Mutating an antibody against a STAS/SEC14 domain-containing protein

The starting design is an antibody Fv whose heavy chain (HC) and light chain (LC) loops sit across a helix and a neighbouring strand of a STAS/SEC14 domain-containing protein from Hymenobacteraceae. All structures and binding effects here are computed, and none has been measured.

Target sequence: MSIIAQNLFYQMQVERERNLIIIEAKGCWNSPEEIPFYLLHLKESLSLVQPGFSVLFDLRQLEEFSHAVRFYRVEAQKLMLSAGICQLVEVHDLSKTMSLLSMAIAEETGIPLNIFDCLQDARAWLSELRQR

Starting design: VH: EVQLVQSGAEVKKPGESLKISCKGSGYTSANNQRGWVRQMPGKGLEWMGIIDLNVSFKRYSPSFQGQVTISADKSISTAYLQWSSLKASDTAMYYCARRGRNSPDGKERDYWGQGTLVTVSS VL: QSVLTQPPSVSGAPGQRVTISCTGSSSNIGPRARVHWYQQLPGTAPKLLIYGNNNRPSGVPDRFSGSKSGTSASLAITGLQSEDEADYYCQSFDSSLIIRVFGGGTKLTVL

The predicted pose of the binder on its target:
């Protein structure tokens, strides 16, 4: 396990043995200036995985996400697709996470998106997928 | 190999209730979403809505909101489409479908049920 | 009626090239839109033919191709064969309605 970044807005880490990138979003993502290195950290994470990797994106602690930073999620998904992602898995708190926004972004990029409301279920699903 | 298996054809009268099903069979790595598509006799395809079996998240097309209920039972990999009171205008073929993607090649692939013909006549 | 407009029918002889248009708006066929095409053979469920404007799923021959320009998309079929006789539908995601939308469909007749 390698921690790539840890700050007030996200933690990003790589589990190389599982070919998995884990991103935990938190706080409020209100402007690009708050997360200026997000895509750079993602590129670093992508250098540590192989094609067929998955991404686990935990959104449960993200309180707010402005349209000004929507571009970052779109570009992140394009980078993941170019690197040969198998599945993007998102974990949502359904009482506050805007799941429709995630669906719209995934429709724009074409990334294979699966949504869960529980981290344990998301990890179990990824483990079953890997065993195939 | 069958991926999505829908319940059989139905003949109903106006005012009756109906629940049709779409069960995933066989193991796949595709996502757990199921879309519903209506095709009225001699007409085109209409997207009705979608459900995610994992979180029961769902979204309806505005023209179908309040007209049908989409639901699921994750334990048996089954999505449902349900009417509380059928109208003759509900006569149509109903398909369930989903798209999946195999990485790393990035190619998309779709899965469609065989369709459920619903006939509503007095 | 349908949000995406297709001609009701097109026809061609075996071996010829035909095109099927799909016209929308900036909210459904805009610069970032991904337009998909489905083939529906008589009496069967639809089948994905083109995805993401111009990509073919495995098993779809290269005589089927897609393109997008402005707020319109196009499906081209070259080397037309009798088994291509089917209904063809475009599909996109409408960012204003936050739903998937189909075109009205085009019946292709092979003469």
């Amino acid at each position: 396990m390698s921690i790539i970044a840890q700050n007030l807005f996200y933690q990003m880490q790589v589990e190389r043995e599982r070919n998995l990138i884990i991103i935990e979003a938190k706080g409020c993502w209100n402007s690009p200036e708050e997360i200026p290195f997000y895509l750079l950290h993602l590129k670093e994470s992508l250098s540590l995985v192989q094609p067929g990797f998955s991404v686990l994106f935990d959104l449960r602690q993200l309180e707010e996400f402005s349209h000004a930073v929507r571009f970052y999620r779109v570009e992140a998904q394009k980078l993941m697709l170019s690197a040969g992602i198998c599945q993007l898995v998102e974990v949502h708190d359904l009482s506050k996470t805007m799941s429709l926004l995630s669906m719209a972004i995934a429709e724009e990029t074409g990334i294979p998106l699966n949504i869960f409301d529980c981290l344990q279920d998301a990890r179990a699903w990824l483990s079953e997928l890997r065993q195939r | 190999e069958v991926q999505l298996v829908q319940s059989g054809a139905e003949v109903k009268k106006p005012g009756e209730s109906l629940k049709i099903s779409c069960k995933g069979s066989g193991y796949t790595s595709a996502n757990n979403q199921r879309g519903w598509v209506r095709q009225m006799p001699g007409k085109g395809l209409e997207w009705m809505g979608i459900i995610d079996l994992n979180v029961s998240f769902k979204r309806y097309s505005p023209s179908f909101q309040g007209q049908v209920t989409i639901s699921a039972d994750k334990s048996i990999s089954t999505a449902y489409l349900q009417w509380s009171s059928l109208k003759a205008s509900d006569t149509a073929m109903y398909y369930c479908a989903r798209r999946g993607r195999n990485s790393p090649d990035g190619k998309e692939r779709d899965y469609w049920g065989q369709g459920t013909l619903v006939t509503v006549s007095s | 009626q349908s949000v995406l407009t297709q001609p009701p029918s097109v026809s061609g002889a075996p071996g010829q090239r035909v095109t099927i248009s799909c016209t929308g708006s900036s909210s459904n066929i805009g610069p970032r839109a991904r337009v998909h095409w489905y083939q529906q053979l008589p009496g069967t469920a639809p089948k994905l033919l083109i995805y993401g404007n111009n990509n073919r799923p495995s098993g779809v021959p290269d005589r089927f191709s897609g393109s997008k320009s402005g707020t319109s998309a196009s499906l081209a079929i070259t080397g037309l064969q009798s088994e291509d006789e089917a209904d063809y539908y475009c599909q996109s995601f409408d960012s204003s309605l936050i739903i998937r939308v189909f075109g009205g469909g085009t019946k292709l007749t092979v003469l």

Residues are numbered sequentially along each chain, not by an antibody scheme. The second HC loop lies against target I115 and F116 on the strand and S99, L100 and M103 on the helix. Farther along that helix, target E107 forms salt bridges with HC R99 and LC R100. This design is the first running best, and each variant is built on the running best and compared with it.

What does HC N32F do together with LC F93K? HC N32 only grazes target N114, while LC F93 rests against target A104 and E107. The modelled interaction gets much weaker, and no reliable pose emerges. Lysine may be a poor substitute for a flat ring against the helix, or phenylalanine may crowd the strand, but the effects cannot be separated.

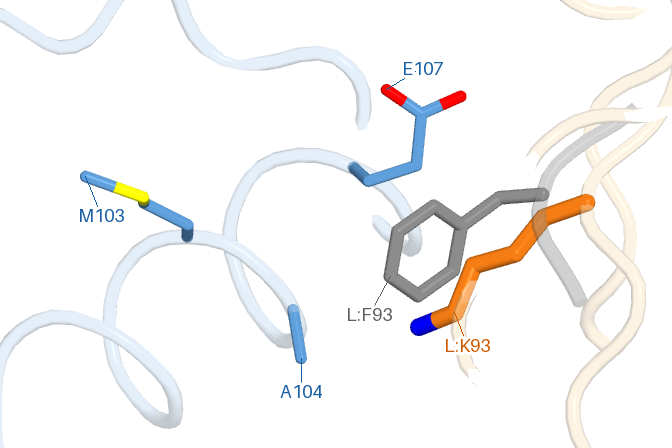
LC F93K beside target M103, A104 and E107, with the old side chain gray, the new one orange and target residues blue. The close-ups each come from a single predicted structure, whose polar contacts are dashed; only those that persist from model to model count as bonds in the text.

How does LC R100N fare, replacing an arginine that pairs with target E107? Predicted binding weakens sharply, and the antibody can no longer be placed with confidence. Asparagine is shorter and uncharged, so loss of the salt bridge is the likely cause.

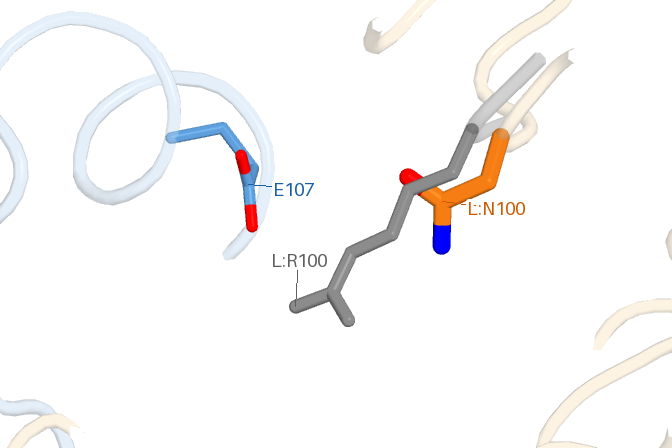
LC R100N with target E107.

What comes of HC V55I, where valine nestles against target L94, I115, F116 and D117? The modelled interaction gets stronger, and this variant becomes the running best. Isoleucine keeps L94, I115 and F116 but not D117, and HC F57 loses touch with target S99. The extra carbon probably fills this largely hydrophobic patch more snugly.

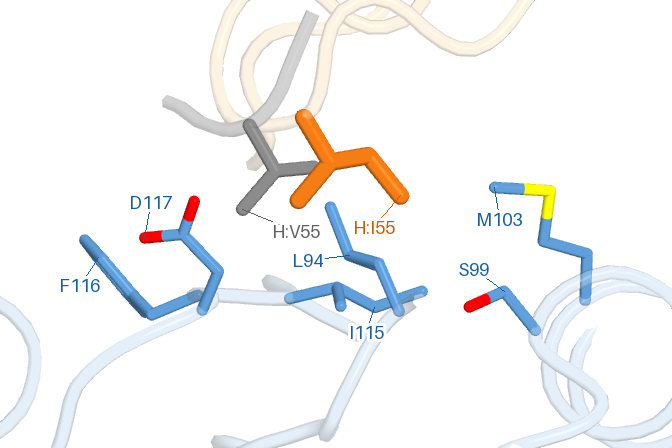
HC V55I among target L94, S99, M103, I115, F116 and D117.

What about HC Q33W/F57L? HC Q33 just brushes target M103, and HC F57 lies on target L100 and M103. The result is a stronger modelled interaction, so both mutations are carried forward. HC W33 now presses on M103, and HC L57 covers target S99 and L100. HC N32 gains a hydrogen bond to the target L113 backbone, and HC I55 reaches target D117. The smaller leucine may leave room for tryptophan to take over M103, though neither mutation is tested alone.

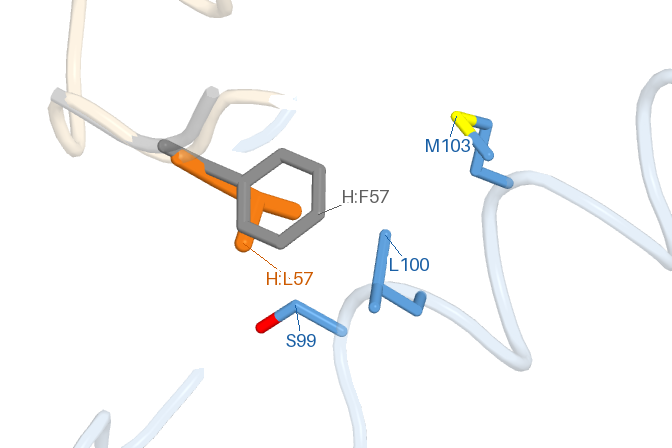
HC F57L against target S99, L100 and M103.

What happens with HC D52M and LC I98E? The old residues make only faint contact, HC D52 with target I115 and LC I98 with target M103. The computed interaction becomes far weaker. HC M52 settles against target N114 and I115, LC E98 forms a salt bridge with target R70, and HC W33 gains contacts. However, the pose shifts, HC N32 loses its hold on target L113 and N114, and HC N54 loses its hydrogen bond to N114. The new contacts apparently fail to offset the altered fit, and either mutation could be responsible.

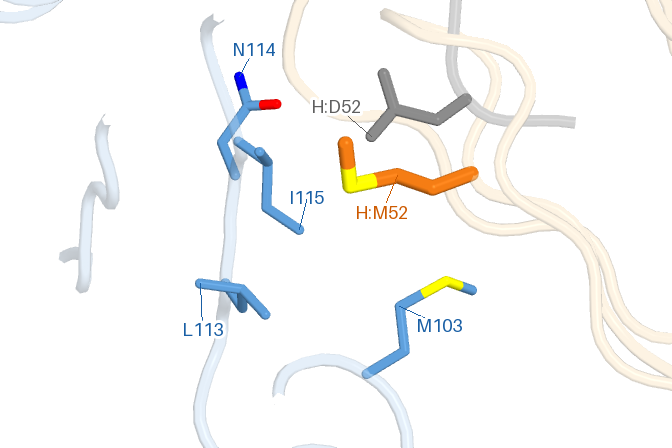
HC D52M near target M103, L113, N114 and I115.

What is the effect of HC N54S? This asparagine hydrogen bonds to target N114 and the I115 backbone, and leans on F116. The modelled interaction weakens greatly. Serine keeps only the backbone bond, and HC N32 loses its bond to target L113. Serine is probably too short to span the strand as the amide does.

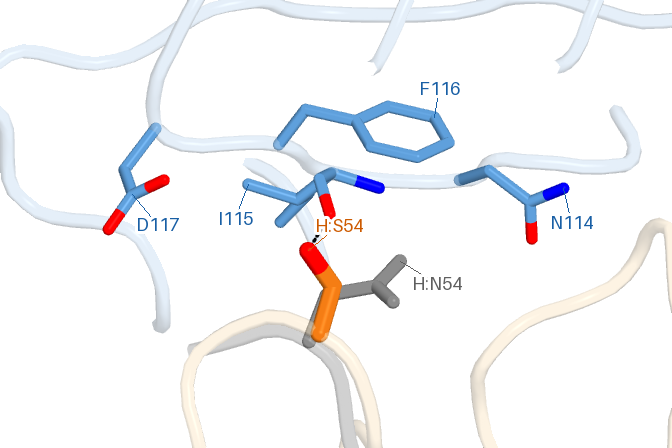
HC N54S beside target N114, I115, F116 and D117.

What if HC N54S is paired with LC R100Y? HC N54 holds target N114 through F116, and LC R100 lies against target E107 in a salt bridge. Predicted binding is much weaker, with no dependable pose. The serine is already costly alone, and tyrosine has no positive charge to offer E107, which may add to the damage.

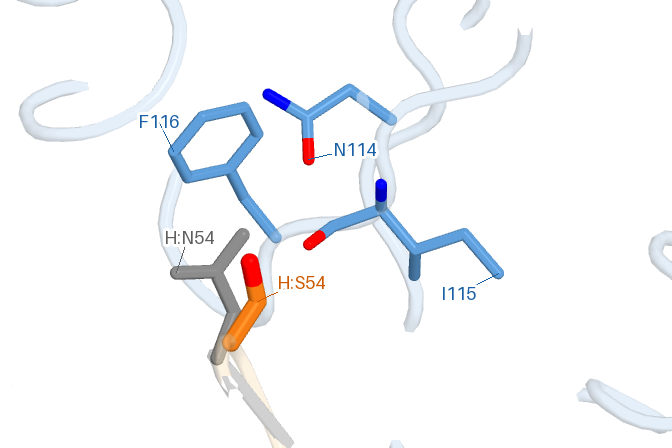
HC N54S with target N114, I115 and F116, the variant laid onto the earlier design's pose.

How do HC I55M and LC F93P perform together? HC I55 touches target L94, I115, F116 and D117, while LC F93 covers target M103, A104 and E107. The modelled interaction falls off steeply, leaving the pose uncertain. Proline removes the aromatic ring and may distort the loop, and flexible methionine may fit less well than isoleucine.

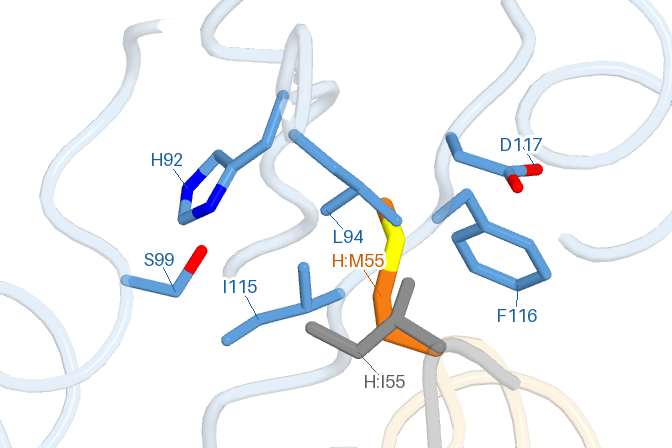
HC I55M near target L94, I115, F116 and D117, the variant laid onto the earlier design's pose.

What does HC A30T/N54S bring? A backbone hydrogen bond links HC A30 with target N114, and HC N54 engages target N114 through F116. Computed binding is far weaker, and no trustworthy arrangement is found. Given its effect alone, the serine could be enough to explain this.

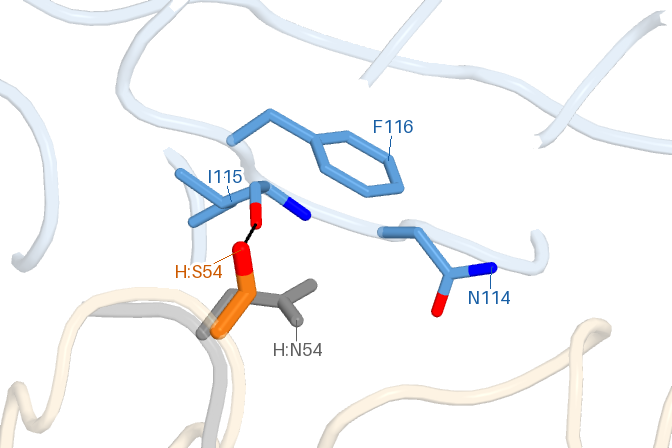
HC N54S alongside target N114, I115 and F116.

And HC A30T/D52N? HC A30 has that backbone bond with target N114, and HC D52 skims target I115. The modelled interaction strengthens, and both mutations join the running best. HC T30 has no lasting target contact, and HC N52 lightly touches N114 and I115. The bond to the target L113 backbone passes from HC N32 to HC W33, and HC R59 meets target L100. Meanwhile HC N32 leaves N114, and HC R99 loses a bond to the target G110 backbone. Removing a negative charge near the strand without adding bulk may help, but the contacts give no clear explanation and neither mutation is isolated.

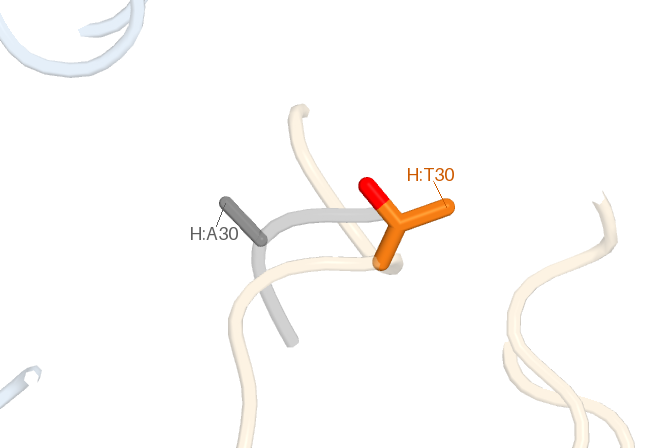
HC A30T, with the old binder laid onto the new pose and no target residue close enough to draw.

What follows from HC S103A, at a serine with no steady hold on the target? The modelled interaction stays about the same, so the running best stands. Alanine makes no steady contact either, suggesting that the hydroxyl contributes little.

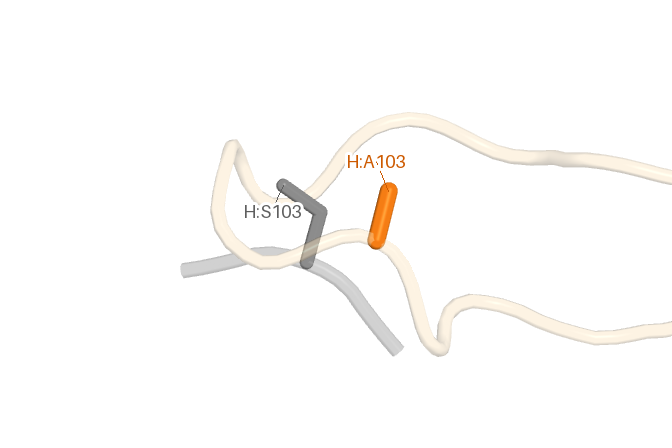
HC S103A, with no target residue near enough to show.

How does HC N31S/S103A compare, given that neither old residue consistently touches the target? Predicted binding is essentially unchanged, and the pair is not kept. The new residues also make no lasting contact, which probably explains it.

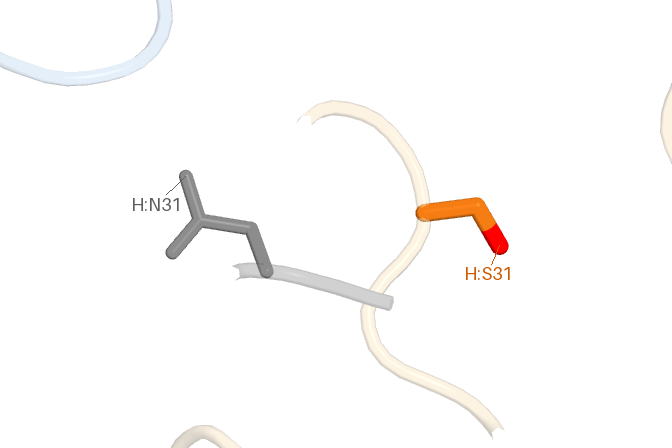
HC N31S, with the old binder laid onto the new pose and no target residue within drawing range.

What of HC P104L with LC P57A, replacing prolines that lack stable target contacts? The computed interaction holds roughly level, and the running best remains. Neither replacement engages the target. HC R101 gains contacts with target L81 and the G110 backbone, and HC S103 with target C86, but these seem to add little.

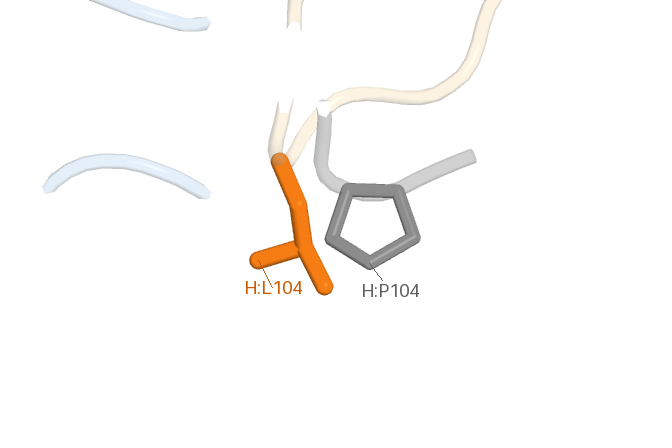
HC P104L, with no target residue close enough to appear.

What does HC R101N do, where arginine rests on target P112? There is little change in the modelled interaction, and the mutation is left behind. Asparagine only brushes target Q87 and P112. Unlike LC R100, this arginine has no salt bridge to lose, which may be why it is replaceable.

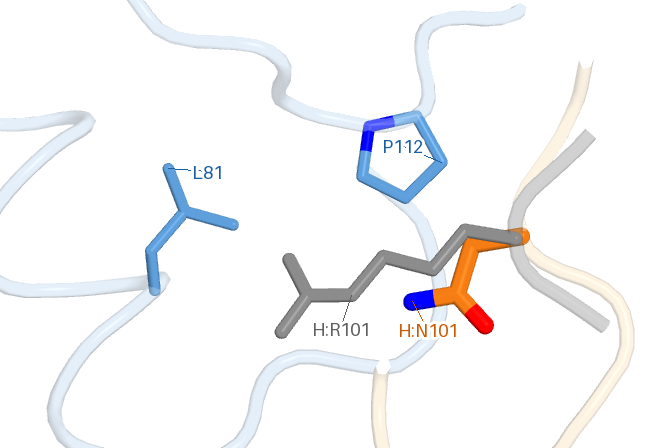
HC R101N near target L81 and P112.

How does HC R34I/P104L turn out, with neither old residue in regular contact with the target? The modelled interaction is about as strong as before, so neither is adopted. The new side chains remain unengaged. HC N54 loses its hydrogen bond to target N114 while HC N32 gains a backbone bond there, perhaps in compensation.

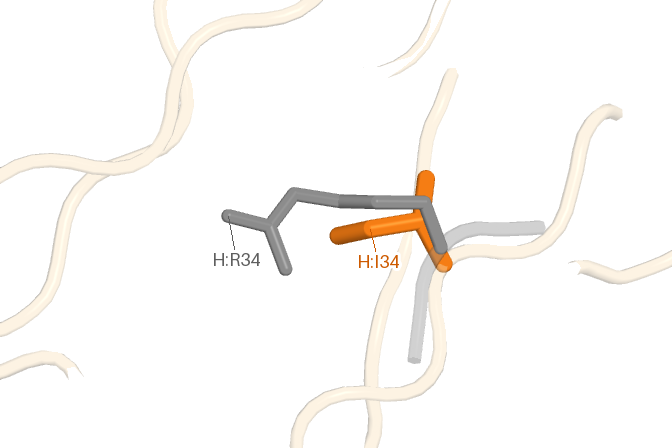
HC R34I, with no target residue near enough to draw.

The best design overall carries HC A30T/Q33W/D52N/V55I/F57L and an unchanged LC. Its modelled interaction is much stronger than that of the start, and its interface is predicted with confidence.

Final design: VH: EVQLVQSGAEVKKPGESLKISCKGSGYTSTNNWRGWVRQMPGKGLEWMGIINLNISLKRYSPSFQGQVTISADKSISTAYLQWSSLKASDTAMYYCARRGRNSPDGKERDYWGQGTLVTVSS VL: QSVLTQPPSVSGAPGQRVTISCTGSSSNIGPRARVHWYQQLPGTAPKLLIYGNNNRPSGVPDRFSGSKSGTSASLAITGLQSEDEADYYCQSFDSSLIIRVFGGGTKLTVL

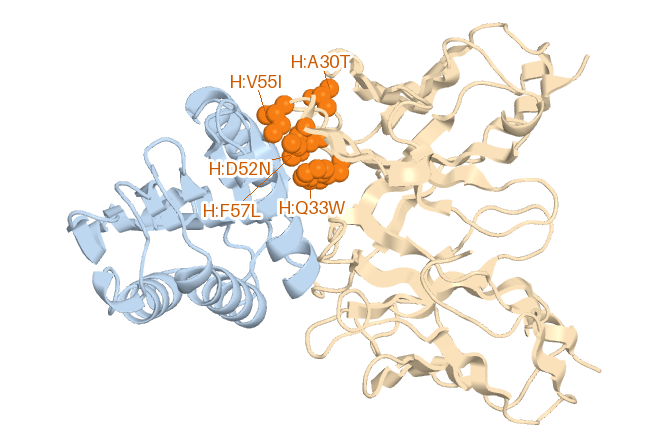
The whole final complex, with the target pale blue, the binder pale orange and side chains that differ from the start as orange spheres.

The predictions favor a binder that holds both the helix and the strand. On the helix, they favor positive charge facing target E107, supplied by LC R100 and HC R99, although only the former is tested. Nearby they favor hydrophobic cover, with HC W33 and L57 as a pair over target M103 and L100, and probably an aromatic ring at LC 93. On the strand, they favor asparagine at HC 54 for its hydrogen bonds and reach, and isoleucine at HC 55 against target I115, F116 and neighbouring L94. HC T30 and N52 are favored together.

The predictions argue against shortening HC N54 to serine or removing the charge of LC R100. Less certainly, since these come with other mutations, they disfavor lysine or proline at LC 93 and the pairing of HC M52 with LC E98. The mutations tried at HC 31, 34, 101, 103 and 104 and LC 57 make little predicted difference, even when extra contacts appear.